# Recognising a Helix and Strand Edge on a HicB-like Antitoxin

A surface that mixes exposed hydrophobic side chains with carboxylates poses a double problem: a partner must cover the nonpolar patches while compensating any charges it removes from water. The HicB-like antitoxin domain-containing protein of Staphylococcus delphini presented such a site, along a helix and a neighbouring strand edge.

Target sequence: MKYHFYAVLQQEGTDYNVYFPDLPGVITCGSDIEEAVFMAQDALKGHLFVMEDDNDAIPRPSKFQELMNNLDTNEQLQLVTVETYQ

Starting minibinder, 93 residues: RNYLPLDEKKSLRIFGIMKDSKGEEREALLAYDPKKNEIEVLKTDFKSKKDLKELVEIARKAGKEFVESGKKAVVTIGVKPNENVRLYLIVKN

Modelled complex:
Amino acid sequence: MKYHFYAVLQQEGTDYNVYFPDLPGVITCGSDIEEAVFMAQDALKGHLFVMEDDNDAIPRPSKFQELMNNLDTNEQLQLVTVETYQ
Amino acid sequence: RNYLPLDEKKSLRIFGIMKDSKGEEREALLAYDPKKNEIEVLKTDFKSKKDLKELVEIARKAGKEFVESGKKAVVTIGVKPNENVRLYLIVKN
């Protein structure tokens, strides 16, 4: 199954906190944007595997415009794509 | 149809990524059972049982350490036991 979800990268000093507005509990971080996105891909994939294994309803991903209106000045969006098939 | 107490342990799922013996990244979704200190393999793309067993042992130790730490997190926790292994401990309510 192929998924596309926006991650919010929140800059905190020199580090980035990462969360997914549509998937509460998928949280990670990185020492730069590249690491933050890399870790976000892994965390998202693992979380979605668990949701599929539990037969949880997977929410519809929010659209870019829906999220941009709520960002703080230290935040940016990154579209993260993962695939859960084995 | 599997309603055993093991369902309570599904909240201790571990998503592991490791390079196999051929240098290719492989992944597995695992369930850690704190009572038995055992791993169940839920899903994987590993082609070698030997390589998968290596990841399973690394994940078992990480799961034990997490449970012994007493942390109660509702977040995915990333751990890098070594350069070739990434683990994400997924705690779901």
């Amino acid at each position: 199954m192929k998924y596309h979800f926006y991650a919010v990268l929140q800059q905190e000093g020199t580090d980035y906190n990462v969360y997914f507005p549509d998937l509460p509990g998928v949280i990670t971080c990185g020492s730069d944007i590249e690491e933050a996105v890399f870790m976000a891909q892994d965390a998202l994939k693992g979380h979605l595997f668990v949701m599929e294994d539990d037969n949880d309803a997977i929410p519809r991903p929010s659209k870019f415009q829906e999220l941009m209106n709520n960002l703080d000045t230290n935040e940016q969006l990154q579209l993260v794509t993962v695939e859960t098939y084995q | 149809r599997n309603y055993l107490p093991l369902d309570e342990k599904k909240s201790l799922r571990i998503f592991g990524i490791m390079k196999d013996s051929k240098g290719e990244e492989r992944e597995a979704l695992l369930a850690y059972d704190p009572k038995k200190n055992e791993i169940e393999v839920l899903k994987t793309d590993f082609k070698s049982k030997k390589d998968l067993k290596e990841l399973v042992e690394i994940a078992r130790k990480a799961g034990k350490e997490f449970v012994e730490s007493g942390k109660k997190a509702v977040v995915t926790i990333g751990v890098k036991p070594n350069e070739n292994v990434r683990l994400y401990l997924i705690v779901k309510n």

The binder faced this site with its strands and loops. All structures and outcomes here were computed, with no affinity measurements behind them. Each candidate was made from, and compared with, the best design so far, called the parent sequence. Replacements were carried forward only where stated.

## 1. Arg86Asn/Ile90Val

Arg86Asn/Ile90Val ranked far lower than the parent sequence. On the binder's fifth strand, Arg86 had lain against target Phe38 and paired with Asp42; the short, neutral asparagine did neither. In the following loop, Ile90 had covered target Gly46, His47 and Val50, whereas valine reached only Val50. Either loss could have mattered.

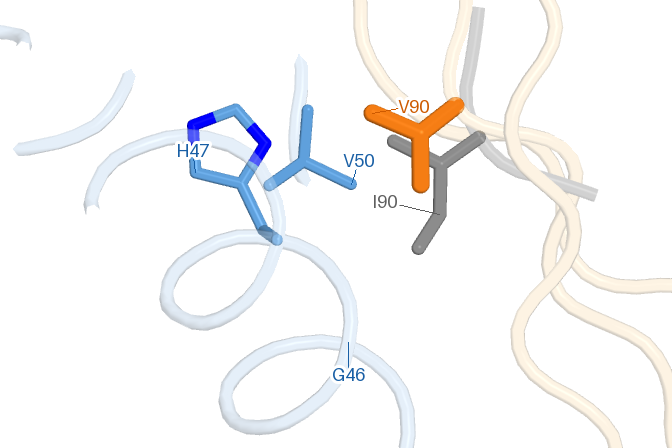
Ile90Val beside target Gly46, His47 and Val50, with the old side chain gray, the new one orange and target residues blue. Only one of the repeated predictions is pictured each time, with dashes for its possible hydrogen bonds; the discussion ignores those that don't recur across predictions.

## 2. Arg13His/Glu27Gln

Predicted affinity fell sharply with Arg13His/Glu27Gln. On the binder's first strand, histidine still met target Val50 but lacked arginine's salt bridges to Asp53 and Asp54. On the second, glutamine reduced an ion pair with target Lys45 to a hydrogen bond. Together, these changes suggested that charge complementarity mattered.

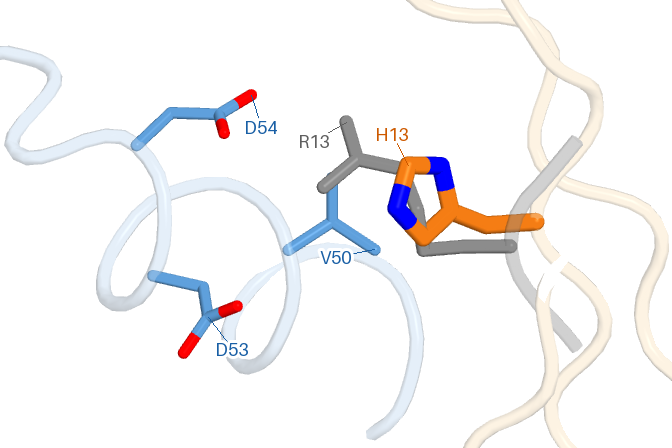
Arg13His with target Val50, Asp53 and Asp54.

## 3. Arg86Met/Ile90Tyr

Arg86Met/Ile90Tyr underperformed badly in silico. The complex could not be modelled reliably, leaving the new contacts unknown. Methionine lacked the charge that had paired with target Asp42, and tyrosine may have been too bulky for the helix surface around target Gly46.

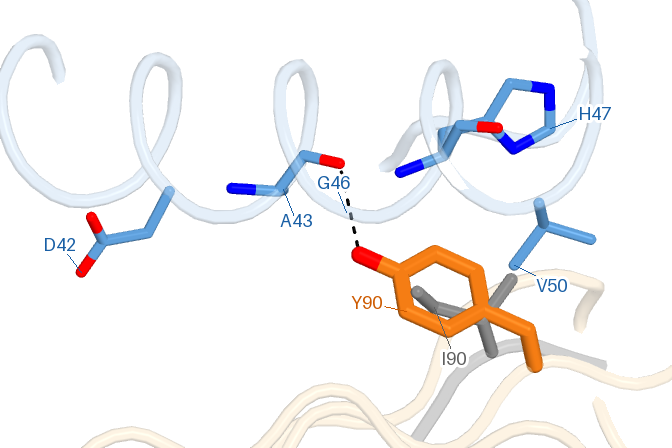
Ile90Tyr with target Asp42, Ala43, Gly46, His47 and Val50.

## 4. Glu27Met/Thr76Leu

The Glu27Met/Thr76Leu candidate ranked much lower, and its placement was uncertain. Methionine could not reproduce the salt bridge to target Lys45. Thr76, on the binder's fourth strand, had touched target Ala43 and shared a backbone hydrogen bond with Gly25; whether leucine disturbed that arrangement remained unresolved.

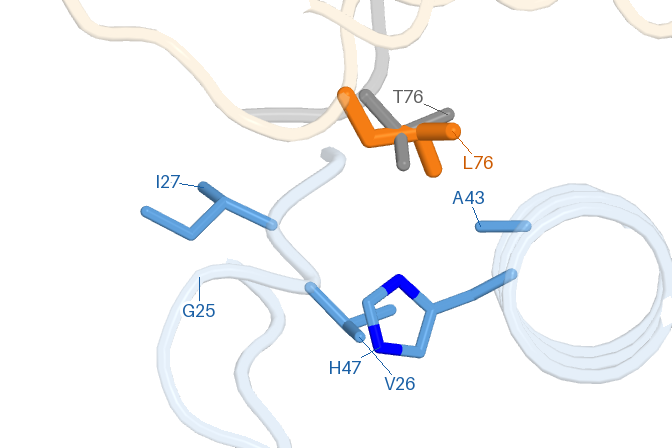
Thr76Leu with target Gly25, Val26, Ile27, Ala43 and His47.

## 5. Glu27Leu/Thr44Ser

Glu27Leu/Thr44Ser was expected to reduce affinity. Leucine only grazed target Lys45, glutamate's former ionic partner. Position 44, on the binder's third strand, had no persistent target contact with either side chain, making the missing salt bridge the likelier cause.

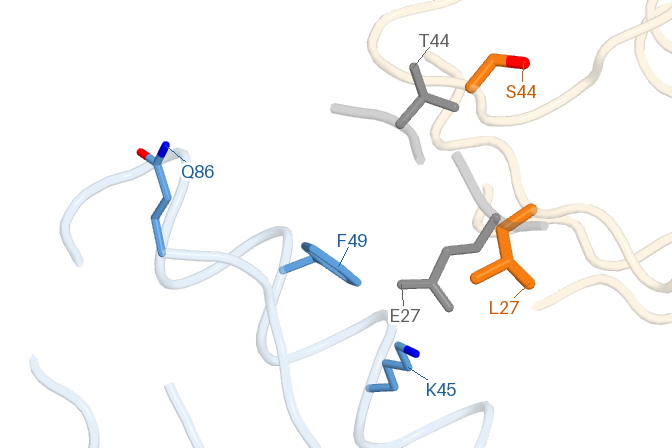
Glu27Leu/Thr44Ser with target Lys45, Phe49 and Gln86.

## 6. Thr44Asn/Ile90Leu

The modelled interface deteriorated with Thr44Asn/Ile90Leu. Asparagine merely brushed target Tyr85, and leucine covered the same target residues as isoleucine. Its different branching may have fitted the helix less well, but the contacts offered no clear explanation.

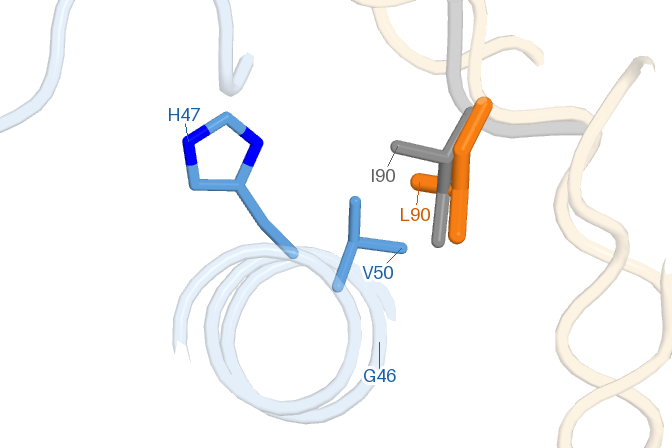
Ile90Leu with target Gly46, His47 and Val50.

## 7. Arg86Lys/Tyr88Phe

Arg86Lys/Tyr88Phe left predicted affinity essentially unchanged, and the parent sequence was retained. Lysine preserved the salt bridge to target Asp42 while resting on Met39 instead of Phe38. On the same binder strand, phenylalanine gave up tyrosine's hydrogen bond to target Asp42 but still covered Met39, Asp42 and Ala43. A cation and an aromatic ring appeared sufficient here.

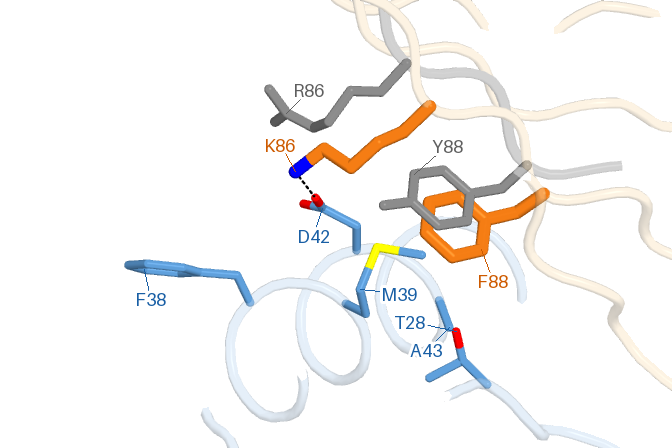
Arg86Lys/Tyr88Phe with target Thr28, Phe38, Met39, Asp42 and Ala43.

## 8. Lys43Arg/Val75Asn

Lys43Arg/Val75Asn ranked higher and became the parent sequence. Lys43, on the binder's third strand, had scarcely reached target Gln86. Arginine lay against target Phe49, formed salt bridges with Glu52 and Asp53, and hydrogen-bonded to the Tyr85 backbone, while binder Arg13 relinquished Asp53.

In a binder loop, Asn75 touched target Ile27 as valine had. Arginine's broad guanidinium group, able to engage several acceptors, was therefore the more plausible source of the gain, although it was not tested alone.

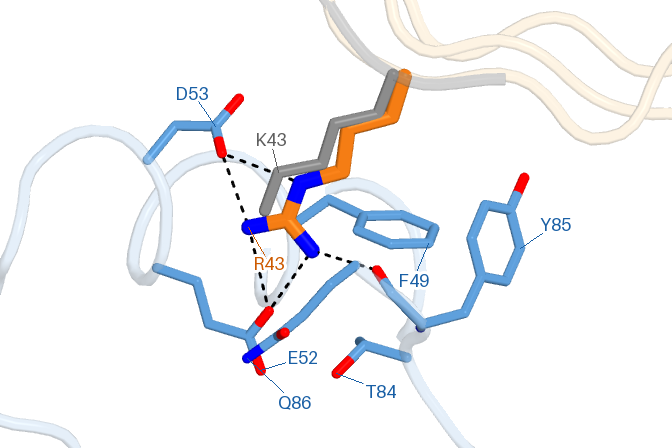
Lys43Arg with target Phe49, Glu52, Asp53, Tyr85 and Gln86.

## 9. Gly63Ala/Ile77Gly

With Gly63Ala/Ile77Gly, predicted affinity fell. On the binder's fourth strand, Ile77 had made no lasting target contact, whereas glycine formed a backbone hydrogen bond to target Thr28. Meanwhile, binder Asn75 left target Ile27, and binder Thr76 lost its hydrogen bonding to target Gly25. Position 63 lay in a binder helix outside the interface, and its effect could not be separated from this exchange.

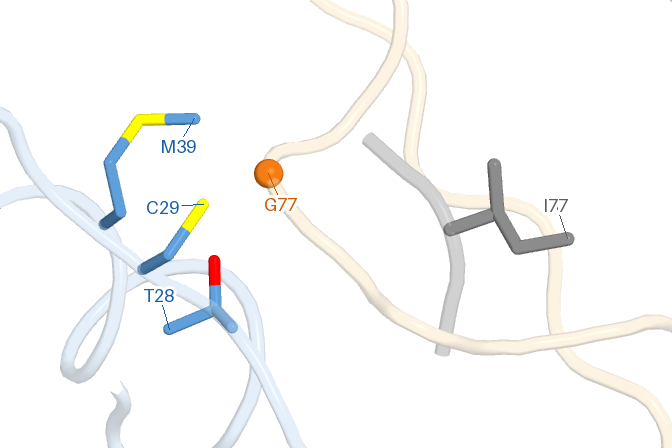
Ile77Gly with target Thr28, Cys29 and Met39, the old binder superimposed on the new pose.

## 10. Arg43Asn/Thr44Met

The modelled interface deteriorated severely with Arg43Asn/Thr44Met. Neither new side chain engaged the target steadily, and arginine's contacts with target Phe49, Glu52, Asp53 and Tyr85 disappeared. Binder Arg13 recovered its bridge to target Asp53, apparently too little compensation.

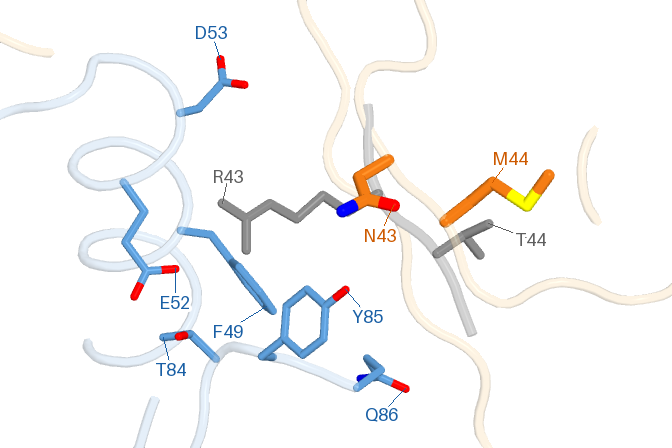
Arg43Asn/Thr44Met with target Phe49, Glu52, Asp53 and Tyr85.

## 11. Arg43Lys/Thr76Lys

Arg43Lys/Thr76Lys underperformed in silico. Binder Lys43 kept the charge but none of arginine's contacts, suggesting that reach and hydrogen-bond geometry also counted. Binder position 76, previously bonded to target Gly25, now met Cys29. New contacts from binder Lys80 to target Glu35 and Met39 did not rescue the candidate.

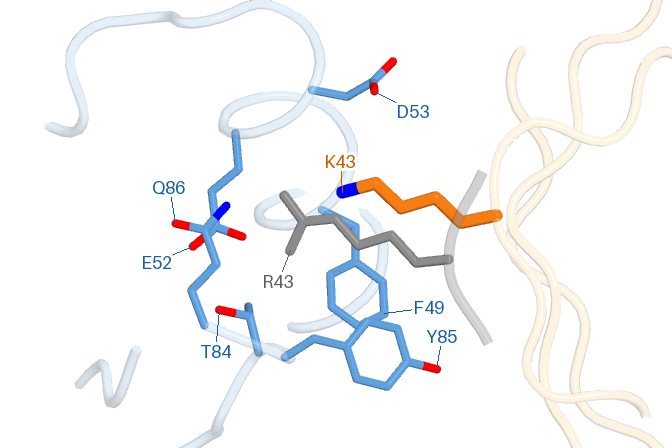
Arg43Lys with target Phe49, Glu52, Asp53 and Tyr85.

## 12. Lys10Gly/Ile77Gly

Predicted affinity rose with Lys10Gly/Ile77Gly, and both replacements were carried forward. As in candidate 9, binder Gly77 bonded to target Thr28 while its neighbours lost contacts with target Gly25 and Ile27. Position 10, in a binder loop, had no regular target contact before or after. The opposite outcomes thus pointed to the accompanying replacements: Gly63Ala may have been costly, Lys10Gly helpful, or both, for reasons the contacts did not reveal.

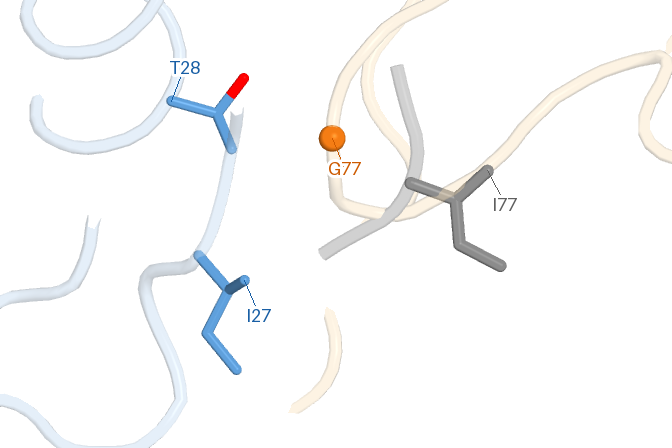
Ile77Gly with target Ile27 and Thr28.

## 13. Ile17Val/Lys49Glu

Ile17Val/Lys49Glu outperformed the parent sequence in silico and succeeded it. On the binder's first strand, the smaller valine still touched target Asp42, while helical binder position 49 stayed outside the interface. Elsewhere, binder Asn75 and Thr76 regained target Ile27 and Gly25, respectively, and binder Arg43 settled against target Tyr85 but lost Glu52. A subtle repositioning may have helped, though neither replacement could be credited individually.

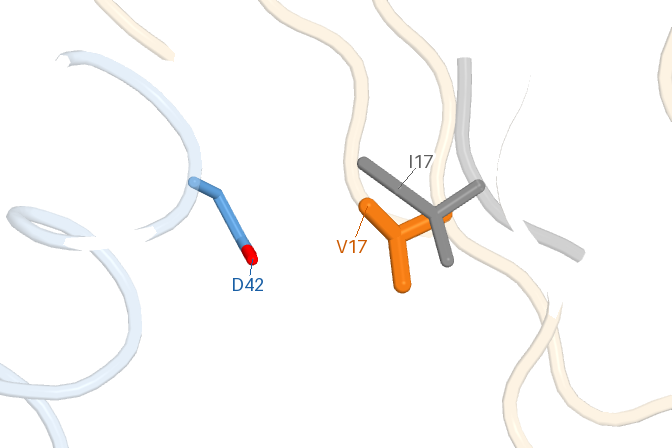
Ile17Val with target Asp42.

## 14. Arg13Ile/Ile90Ser

Arg13Ile/Ile90Ser ranked far lower and yielded no dependable binding geometry. Isoleucine could not supply arginine's salt bridge to target Asp54, and the small, polar serine was presumably a poor cover for target Gly46, His47 and Val50.

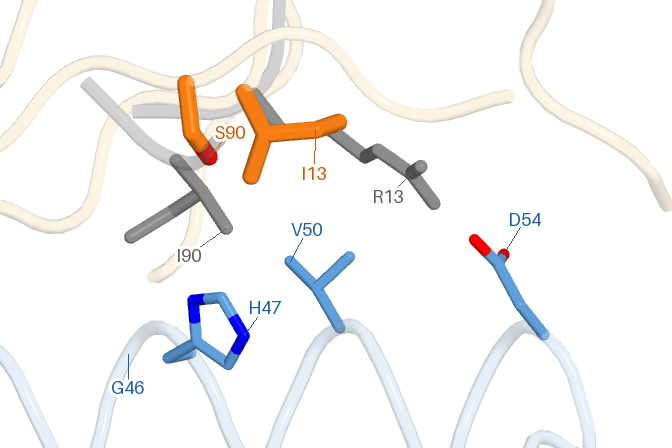
Arg13Ile/Ile90Ser with target Gly46, His47, Val50 and Asp54, the variant superimposed on the earlier design's pose.

## 15. Val17Ala/Leu29Arg

Val17Ala/Leu29Arg was expected to reduce affinity greatly. Alanine hardly reached target Asp42. On the binder's second strand, Arg29 kept leucine's contact with target Phe49 and added bonds to Asp53 and the Tyr85 backbone. However, binder Arg43 lost its hold on Phe49 and Asp53, suggesting that the arginines competed for the same partners.

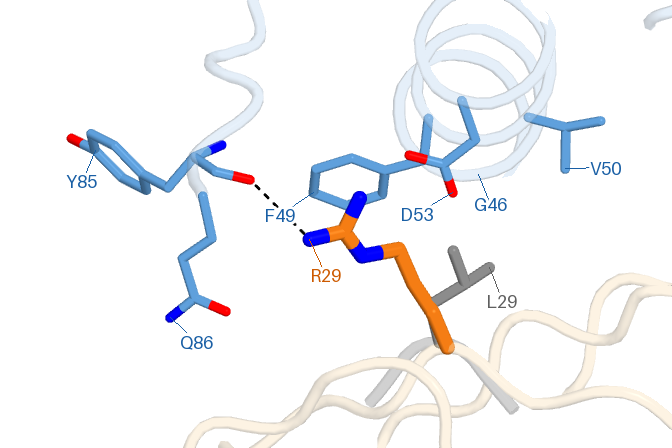
Leu29Arg with target Phe49, Val50, Asp53 and Tyr85.

## 16. Tyr88Val/Lys92Arg

A steep fall in predicted affinity followed Tyr88Val/Lys92Arg. Valine lost tyrosine's packing against target Met39 and its hydrogen bond to Asp42. In the binder's last loop, arginine preserved the salt bridges to target Asp54 and Asp56 but packed less against them. Because candidate 7 had tolerated losing the hydroxyl, the missing ring seemed a likely contributor.

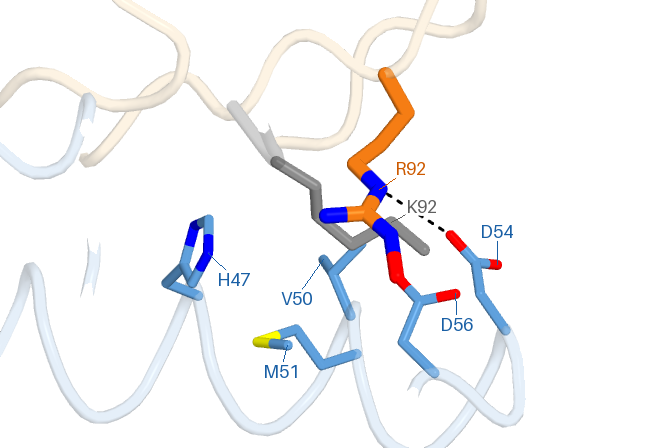
Lys92Arg with target Val50, Asp54 and Asp56, the old binder superimposed on the new pose.

## 17. Glu27Val/Ile90Val

Glu27Val/Ile90Val underperformed by a wide margin in silico. Binder Val27 touched target Phe49 but forfeited glutamate's salt bridge to Lys45 and hydrogen bond to Tyr85. Binder Thr76 also lost its backbone pairing with target Gly25 and Ile27. Binder Val90 retained isoleucine's partners this time, so the lost polar contacts offered the readier explanation.

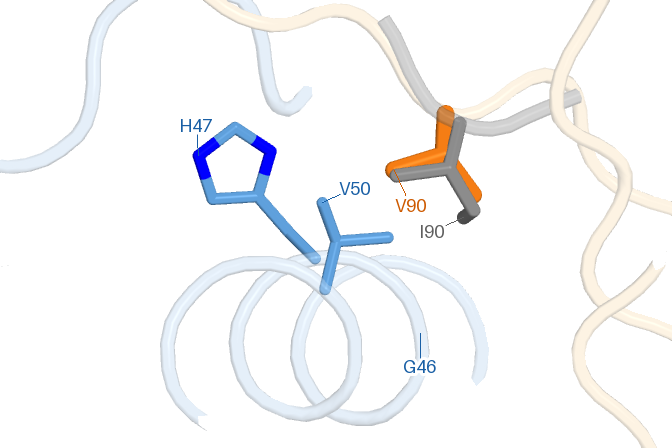
Ile90Val with target Gly46, His47 and Val50.

## The final design and the target's preferences

Candidate 13 was the best overall, carrying Lys10Gly/Ile17Val/Lys43Arg/Lys49Glu/Val75Asn/Ile77Gly. It ranked far higher than the starting design, with a confidently predicted interface.

Final sequence: RNYLPLDEKGSLRIFGVMKDSKGEEREALLAYDPKKNEIEVLRTDFKSEKDLKELVEIARKAGKEFVESGKKAVNTGGVKPNENVRLYLIVKN

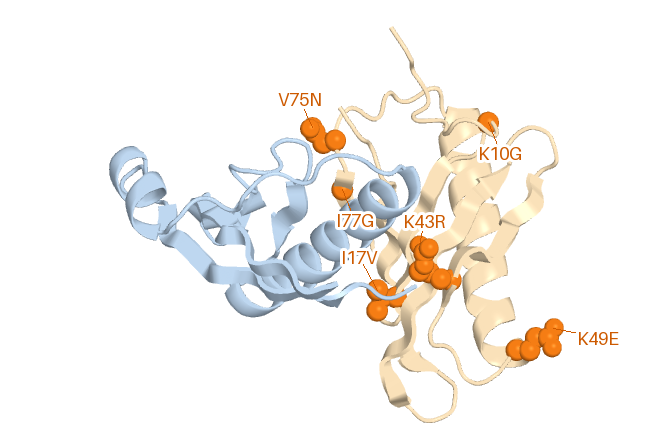
The final complex, with the target pale blue, the binder pale orange and side chains differing from the start as orange spheres.

The predictions favored nonpolar cover along the target helix: binder Ile90 over target Gly46, His47 and Val50, and an aromatic ring at binder position 88 over target Met39 and Ala43. Binder Phe15, never varied, completed this surface with Val17 and Leu29.

Around it, they favored complementary charges: binder Glu27 for target Lys45, Arg13 for target Asp54, Lys92 for target Asp54 and Asp56, and arginine or lysine at 86 for target Asp42. At binder position 43, arginine engaged target Phe49, Asp53 and Tyr85 where lysine and asparagine did not. Binder Thr76 and Gly77 supplied backbone hydrogen bonds along the target's strand edge.

Because replacements came in pairs, these individual preferences remained inferences. On that evidence, the predictions argued against neutralising binder positions 13, 27, 43 or 86, reshaping Ile90, removing the ring at 88, or placing a competing arginine at 29.